Engineer: The target is a bacterial antitoxin: MDALTYSYTRQHLTAVMDQVNEDRAPVLVTRQNGKPVVMMSLDDYNALEETAYLLRSPENARRLAASIEQLRRGGGQARELDEGNETPDAD
The starting design is an 83-residue minibinder: MSIADQAERAIEIYAEIQRIGPEKAKDDPELALTLLRLKIAISRFYKHVKRGEDAGGDDALDQEKAQELGEEVMRLYDEFMNN

Predicted complex (target, then binder):
């Protein structure tokens, strides 16, 4: 599924790199005389590093979940309460 | 499953795979690749949702894409745990 031989990868490098970026999935490149390597997109690498920093802390992980709840527009969001116009401030 | 339920689940999955993932995949390169794909899927889900939140919310979050990303997390977690 996600393993390619060195020979195939060498002959199709541009297509493999394009596939890795388009499919947003790393590939395993196998070699007969060496350990396998992973090829992944730079965007995925950067996302991984950013997420690892934030999700290392349970507090940050819970803040992410709370932010998602706000995006769902569940009832009673605090930002709806910031309307602040029940009494007009006419000067 | 709602996007918020998926996000909560993804957080739980991330903590679990940080604890058990390396040992489970230690001698299995293909399972190690599945673990990496799962971590990437979680990262893409988080980044997509956070970008929507940072952009002001209402029409910035592509909810269909968020749903697909969250479902991919669940699919990869099941694949990782059943192998």
């Amino acid at each position: 599924m996600d393993a390619l031989t060195y020979s195939y990868t060498r002959q199709h490098l541009t297509a493999v790199m394009d596939q890795v970026n388009e499919d947003r999935a790393p590939v395993l490149v196998t070699r007969q005389n060496g350990k396998p390597v992973v090829m992944m997109s730079l965007d995925d690498y950067n996302a991984l590093e950013e997420t690892a920093y934030l999700l290392r802390s349970p507090e940050n992980a819970r803040r992410l979940a709370a932010s998602i709840e706000q995006l769902r527009r569940g009832g009673g969001q605090a930002r709806e309460l910031d309307e602040g116009n029940e009494t007009p401030d006419a000067d | 499953m709602s996007i918020a339920d998926q996000a909560e689940r993804a957080i739980e999955i991330y903590a679990e795979i940080q604890r058990i993932g390396p040992e489970k995949a230690k001698d299995d390169p293909e399972l190690a690749l599945t673990l990496l794909r799962l971590k990437i899927a979680i990262s893409r889900f988080y980044k997509h949702v956070k970008r929507g939140e940072d952009a002001g919310g209402d029409d910035a979050l592509d909810q269909e894409k968020a749903q697909e990303l969250g479902e991919e997390v669940m699919r990869l977690y099941d694949e990782f745990m059943n192998n």
What does the site look like?

Analyst: The structures and binding effects are all computed predictions, with no experimental measurements behind them. The binder's second helix runs from target P26 and M40 across a helical surface including A47, L48 and T51. Its first helix meets target L55, A61 and E69. Each trial is compared with the working design, the best so far.

Engineer: I'm deciding whether to order S2T. Does it bind better or worse?

Analyst: Neither, it's predicted to be about the same. Serine and threonine are both small and polar, and from this binder loop either only grazes target R72.

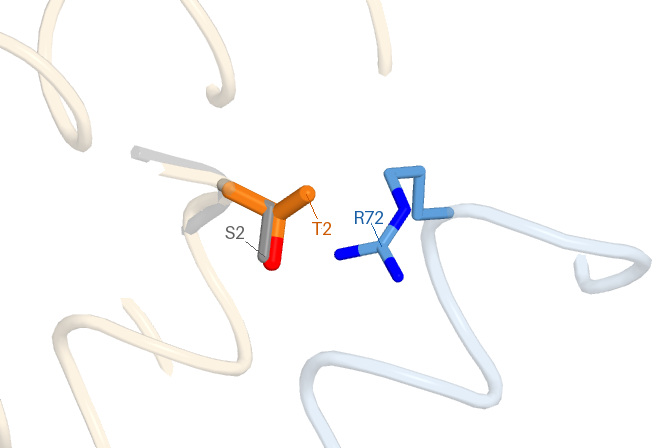
S2T near target R72, with the old side chain in gray overlaid on the new pose, the new one orange and target residues blue. Dashes in these pictures mark polar contacts in a single prediction; the description keeps to bonds found in a majority of the models.

Engineer: Does I3P+E53M leave affinity intact?

Analyst: Yes, predicted affinity holds. Proline gives up a faint first-helix contact with target I68. In the second helix, methionine trades a hydrogen bond to target S67 for packing against S67 and I68, while keeping L71. Gains and losses may cancel.

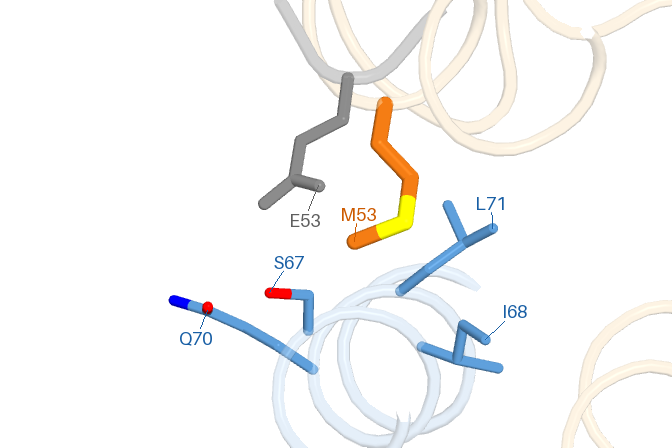
E53M with target S67, I68, Q70 and L71.

Engineer: Tell me if V49K compromises binding.

Analyst: No, modelled binding is intact. The second-helix valine rests against target I68, which lysine only brushes. Binder Y46 picks up that contact, perhaps compensating.

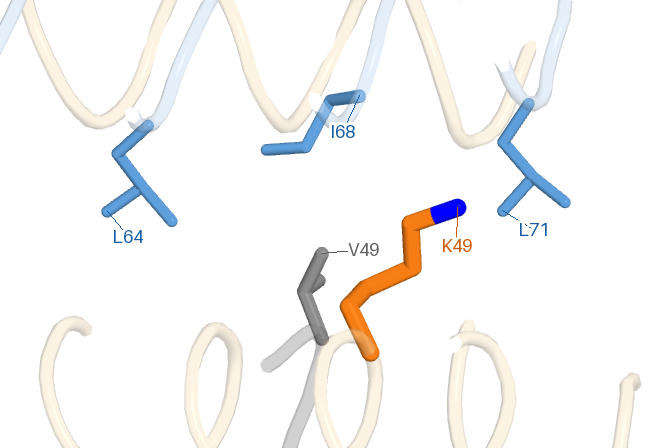
V49K with target L64, I68 and L71.

Engineer: Is Y14L+S43A expected to increase affinity?

Analyst: No change is expected. Leucine in the first helix keeps target L55 and adds T51. Alanine in the second keeps target A47 but loses L48 and T51, hydrogen bond included, suggesting that bond is dispensable.

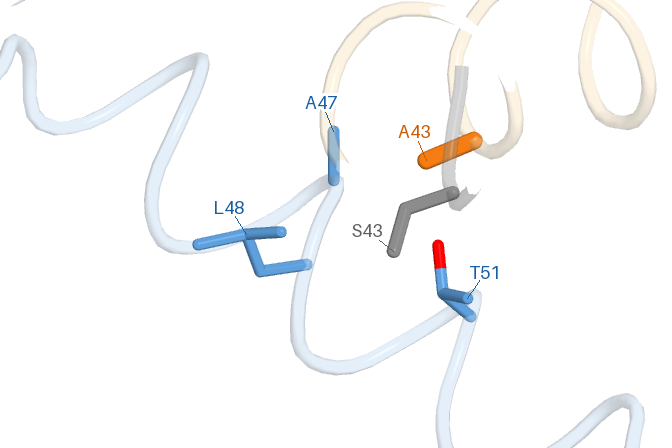
S43A with target A47, L48 and T51.

Engineer: Predict the consequence of A4L+E53D for target engagement.

Analyst: Probably no change. The larger leucine in the first helix reaches target I68 and R72 as well as E69. The shorter aspartate keeps target L71 but loses the S67 hydrogen bond, and the binder shifts position.

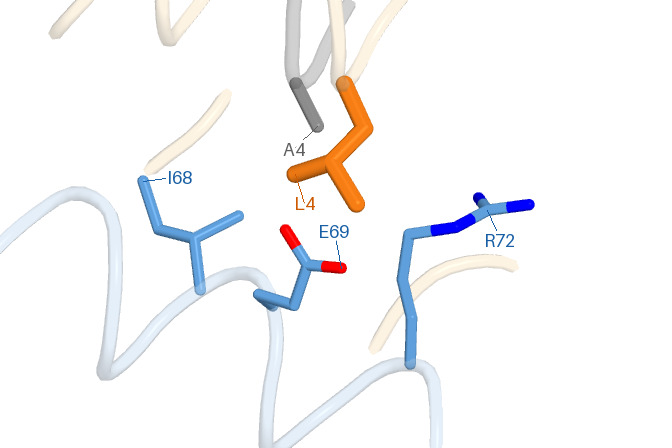
A4L with target I68, E69 and R72.

Engineer: Would R37F bind better or worse than the working design?

Analyst: Worse; predicted binding drops. This second-helix arginine forms a salt bridge with target D2 and lies against P26. Phenylalanine cannot pair charges, which may matter, but the variant has no reliable modelled structure to confirm that.

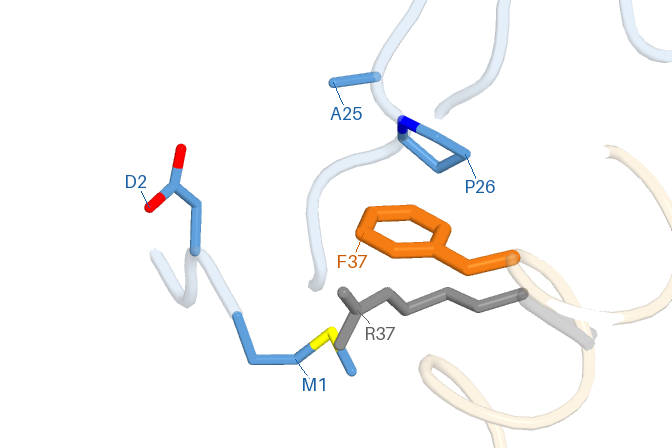
R37F with target M1, D2, A25 and P26.

Engineer: Does L33F+K39M preserve affinity?

Analyst: No, predicted affinity drops. Both sit in the second helix, where L33 contacts target D2 and P26, and K39 skims target L48. The variant cannot be placed with confidence, and neither swap can be blamed alone.

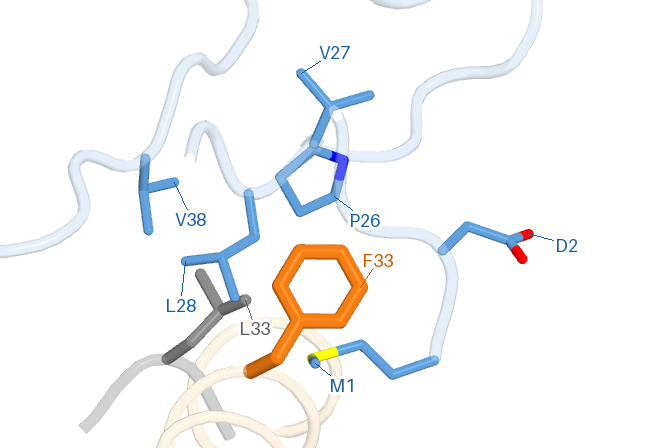
L33F with target residues including D2, P26, L28 and V38.

Engineer: Does Q63M compromise binding?

Analyst: No, computed binding is unchanged. The third-helix glutamine has no lasting target contact, while methionine reaches target L71 without evident benefit. The starting sequence remains the working design.

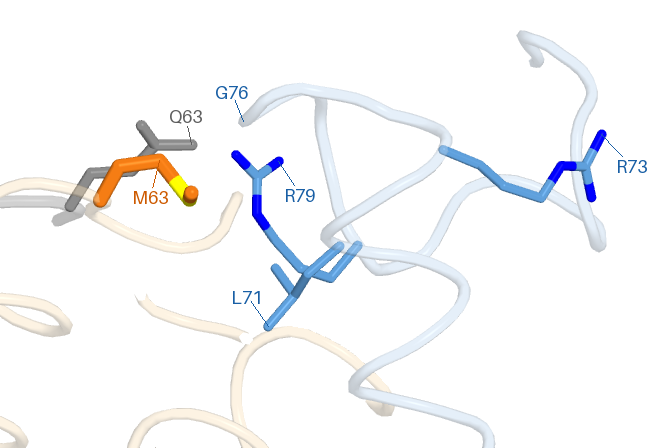
Q63M with target L71, R73, G76 and R79.

Engineer: Should I expect K47L to increase affinity?

Analyst: Yes, an increase is expected, and K47L enters the working design. The second-helix lysine hardly reaches target A47, whereas leucine settles against A47 and E50. Binder K50 also gains target L54, though binder L33 loses target D2. A compact nonpolar side chain plausibly fits the alanine's methyl group and the glutamate's carbon stem better than a flexible, charged one.

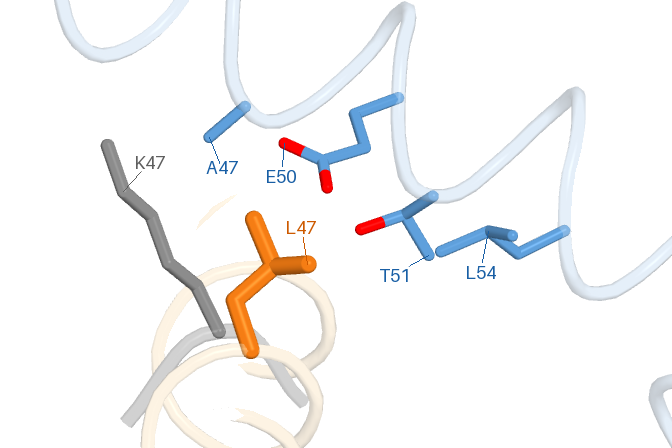
K47L with target A47, E50, T51 and L54.

Engineer: What would L36F do to target engagement?

Analyst: Probably weaken it. In the working design, this second-helix leucine already nestles against target P26, V38 and M40. Phenylalanine keeps those and adds target L48, but binder P29 loses target P36. The rigid ring may be too bulky for this patch, even though it touches more of it.

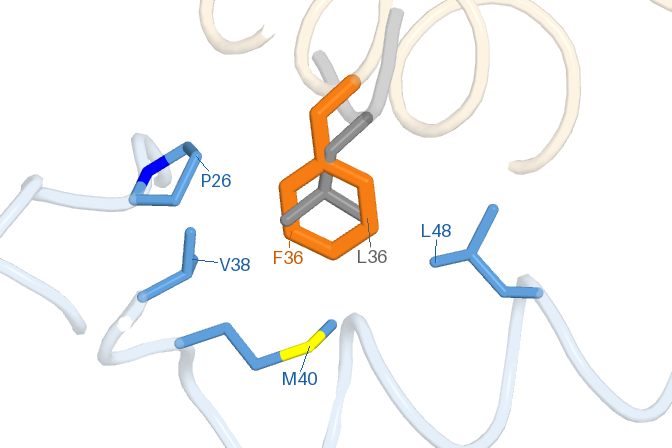
L36F with target P26, V38, M40 and L48.

Engineer: I'm considering ordering L36F+L61F. Better or worse?

Analyst: Far worse, by prediction. Binder F36 again adds target L48, and in a binder loop F61 firms up leucine's marginal contact with target L71. The drop exceeds that of L36F alone, suggesting the second ring adds a cost in this pairing, though the contacts don't show why.

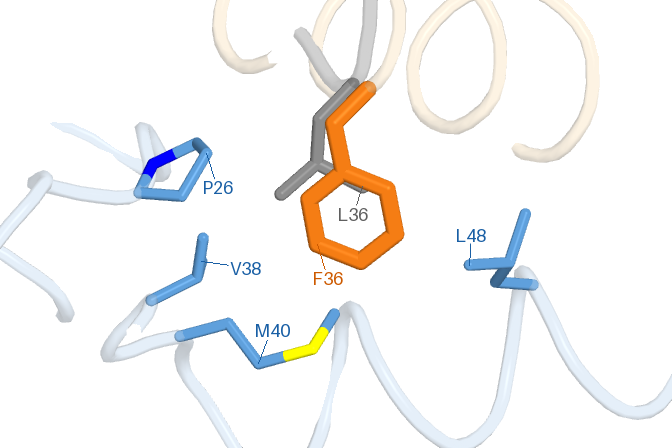
L36F, from the paired swap, with target P26, V38, M40 and L48.

Engineer: Does Y46L leave affinity where it is?

Analyst: No, predicted affinity actually increases, so Y46L joins K47L in the working design. The second-helix tyrosine lies against target L54, L55 and L64, while leucine only brushes L55 and L64. Binder I11 gains target A65. A smaller side chain might let the helices settle better, but the contacts alone don't explain the gain.

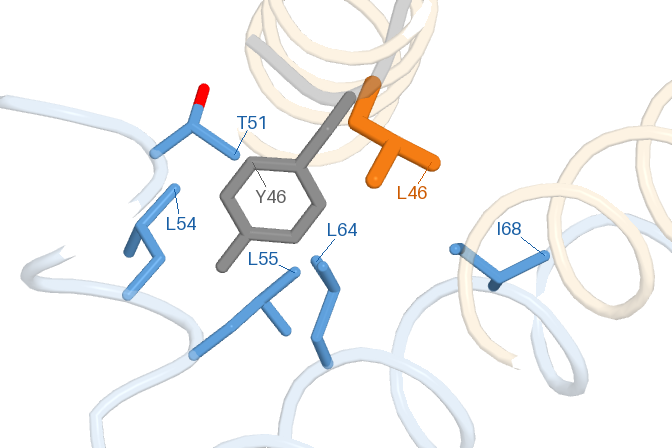
Y46L with target T51, L54, L55, L64 and I68.

Engineer: Tell me whether Y14L+I40Y compromises binding.

Analyst: Yes, predicted binding is severely compromised. Binder Y14 contacts target L55, and I40, in the second helix, sits among target P26, M40, D44 and L48. No dependable arrangement emerges for the variant. Since Y14L is tolerated alongside S43A, crowding by the new tyrosine is the likelier cause, but I40Y is never tried alone.

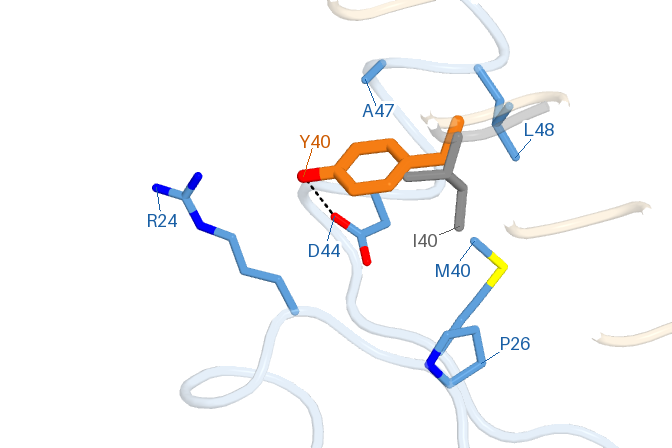
I40Y with target residues including P26, M40, D44 and L48.

Engineer: Is D5Y expected to raise affinity?

Analyst: No change is expected. The first-helix aspartate forms a salt bridge with target R72, while tyrosine finds no stable partner. That bridge seems to contribute little, as is common where water competes for the charges.

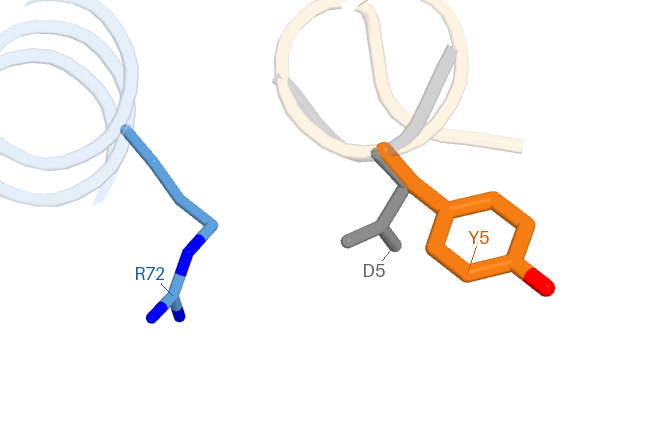
D5Y with target R72.

Engineer: Predict how D5E+S43A affects engagement.

Analyst: Probably no change. Glutamate keeps the charge but loses the bridge to target R72. Alanine still fits against target A47, L48 and T51 without serine's hydrogen bond, again suggesting the hydroxyl is optional.

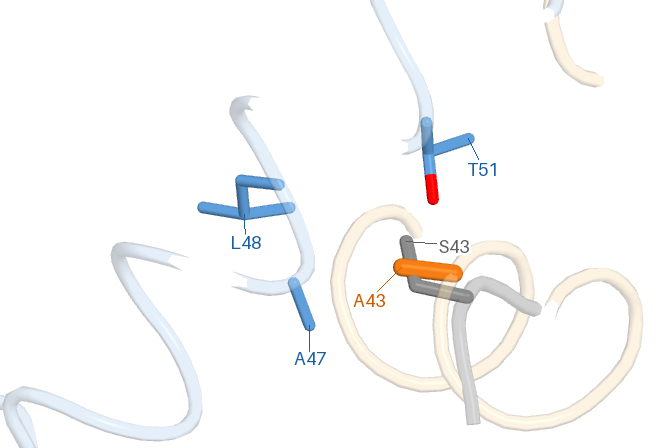
S43A beside target A47, L48 and T51.

Engineer: If I order L47N, should it bind better or worse?

Analyst: Worse; modelled binding drops. Leucine's packing against target A47 and E50 gives way to glancing contacts with those residues, T51 and L54. Both asparagine and lysine trail leucine here, which supports a preference for nonpolar character.

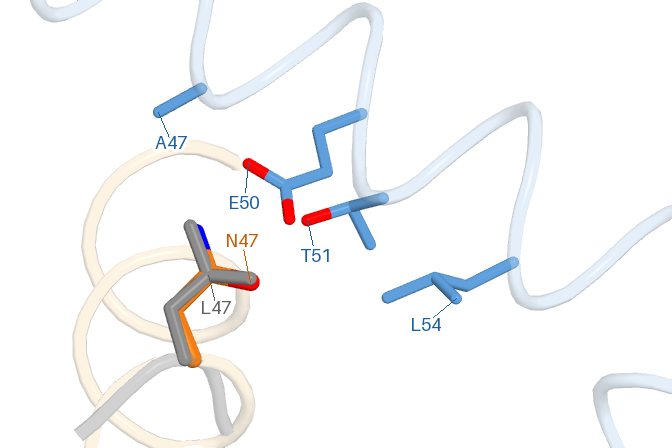
L47N with target A47, E50, T51 and L54.

Engineer: Does E30M+E53M leave affinity unchanged?

Analyst: No, predicted affinity increases, and both swaps enter the working design. Early in the second helix, E30 only grazes target L28, whereas M30 rests on target A3. At the far end, M53 keeps target S67 and L71 and adds Q70. Binder I3 and L61 also gain target L71. Flexible nonpolar chains may seat both ends better, but neither swap earns the credit alone, and E53M brings no gain when paired with I3P.

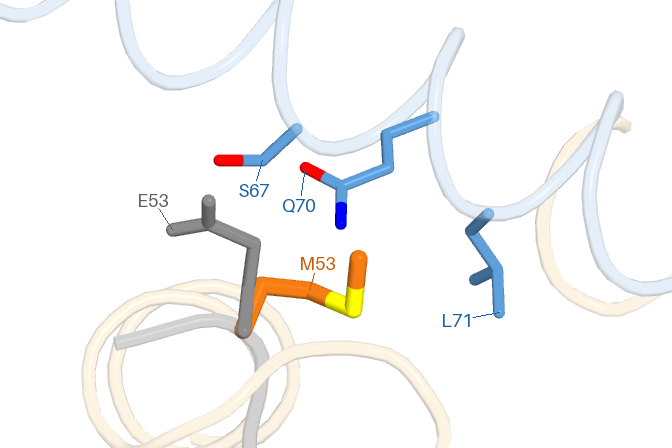
E53M with target S67, Q70 and L71.

Engineer: Which design ranks best overall?

Analyst: The one carrying E30M+Y46L+K47L+E53M, with a confidently modelled interface and far better predicted binding than the start: MSIADQAERAIEIYAEIQRIGPEKAKDDPMLALTLLRLKIAISRFLLHVKRGMDAGGDDALDQEKAQELGEEVMRLYDEFMNN

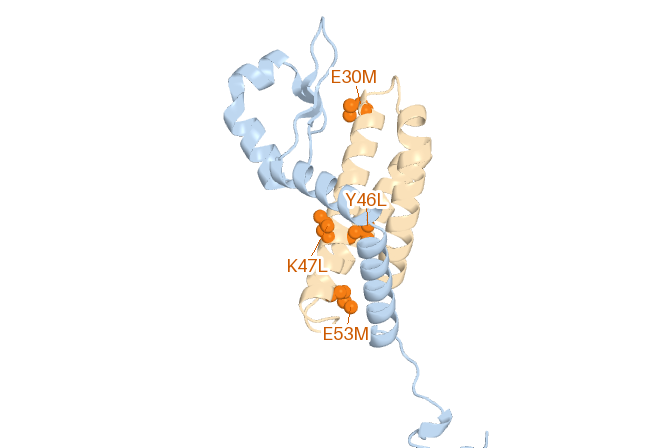
The whole final complex, with the target pale blue, the binder pale orange and side chains that differ from the start as orange spheres.

Engineer: So what does this target want from a binder?

Analyst: The predictions favor a largely nonpolar second-helix face built from medium-sized side chains. Binder L33, L36 and I40 cover the patch around target P26, with arginine preferred to phenylalanine at neighboring binder position 37. Further along the binder, serine or alanine serves at 43, leucine beats tyrosine at 46, and leucine at 47 suits target A47 and E50. Methionines at binder 30 and 53 are favored as a pair.

The salt bridge from binder position 5 and the hydrogen bond from 43 appear optional, and extra contacts alone promise nothing. The predictions argue against lysine or asparagine at binder 47 and against aromatic bulk facing target P26, most clearly at binder 36 and more tentatively at 33 and 40, where the evidence comes from paired swaps.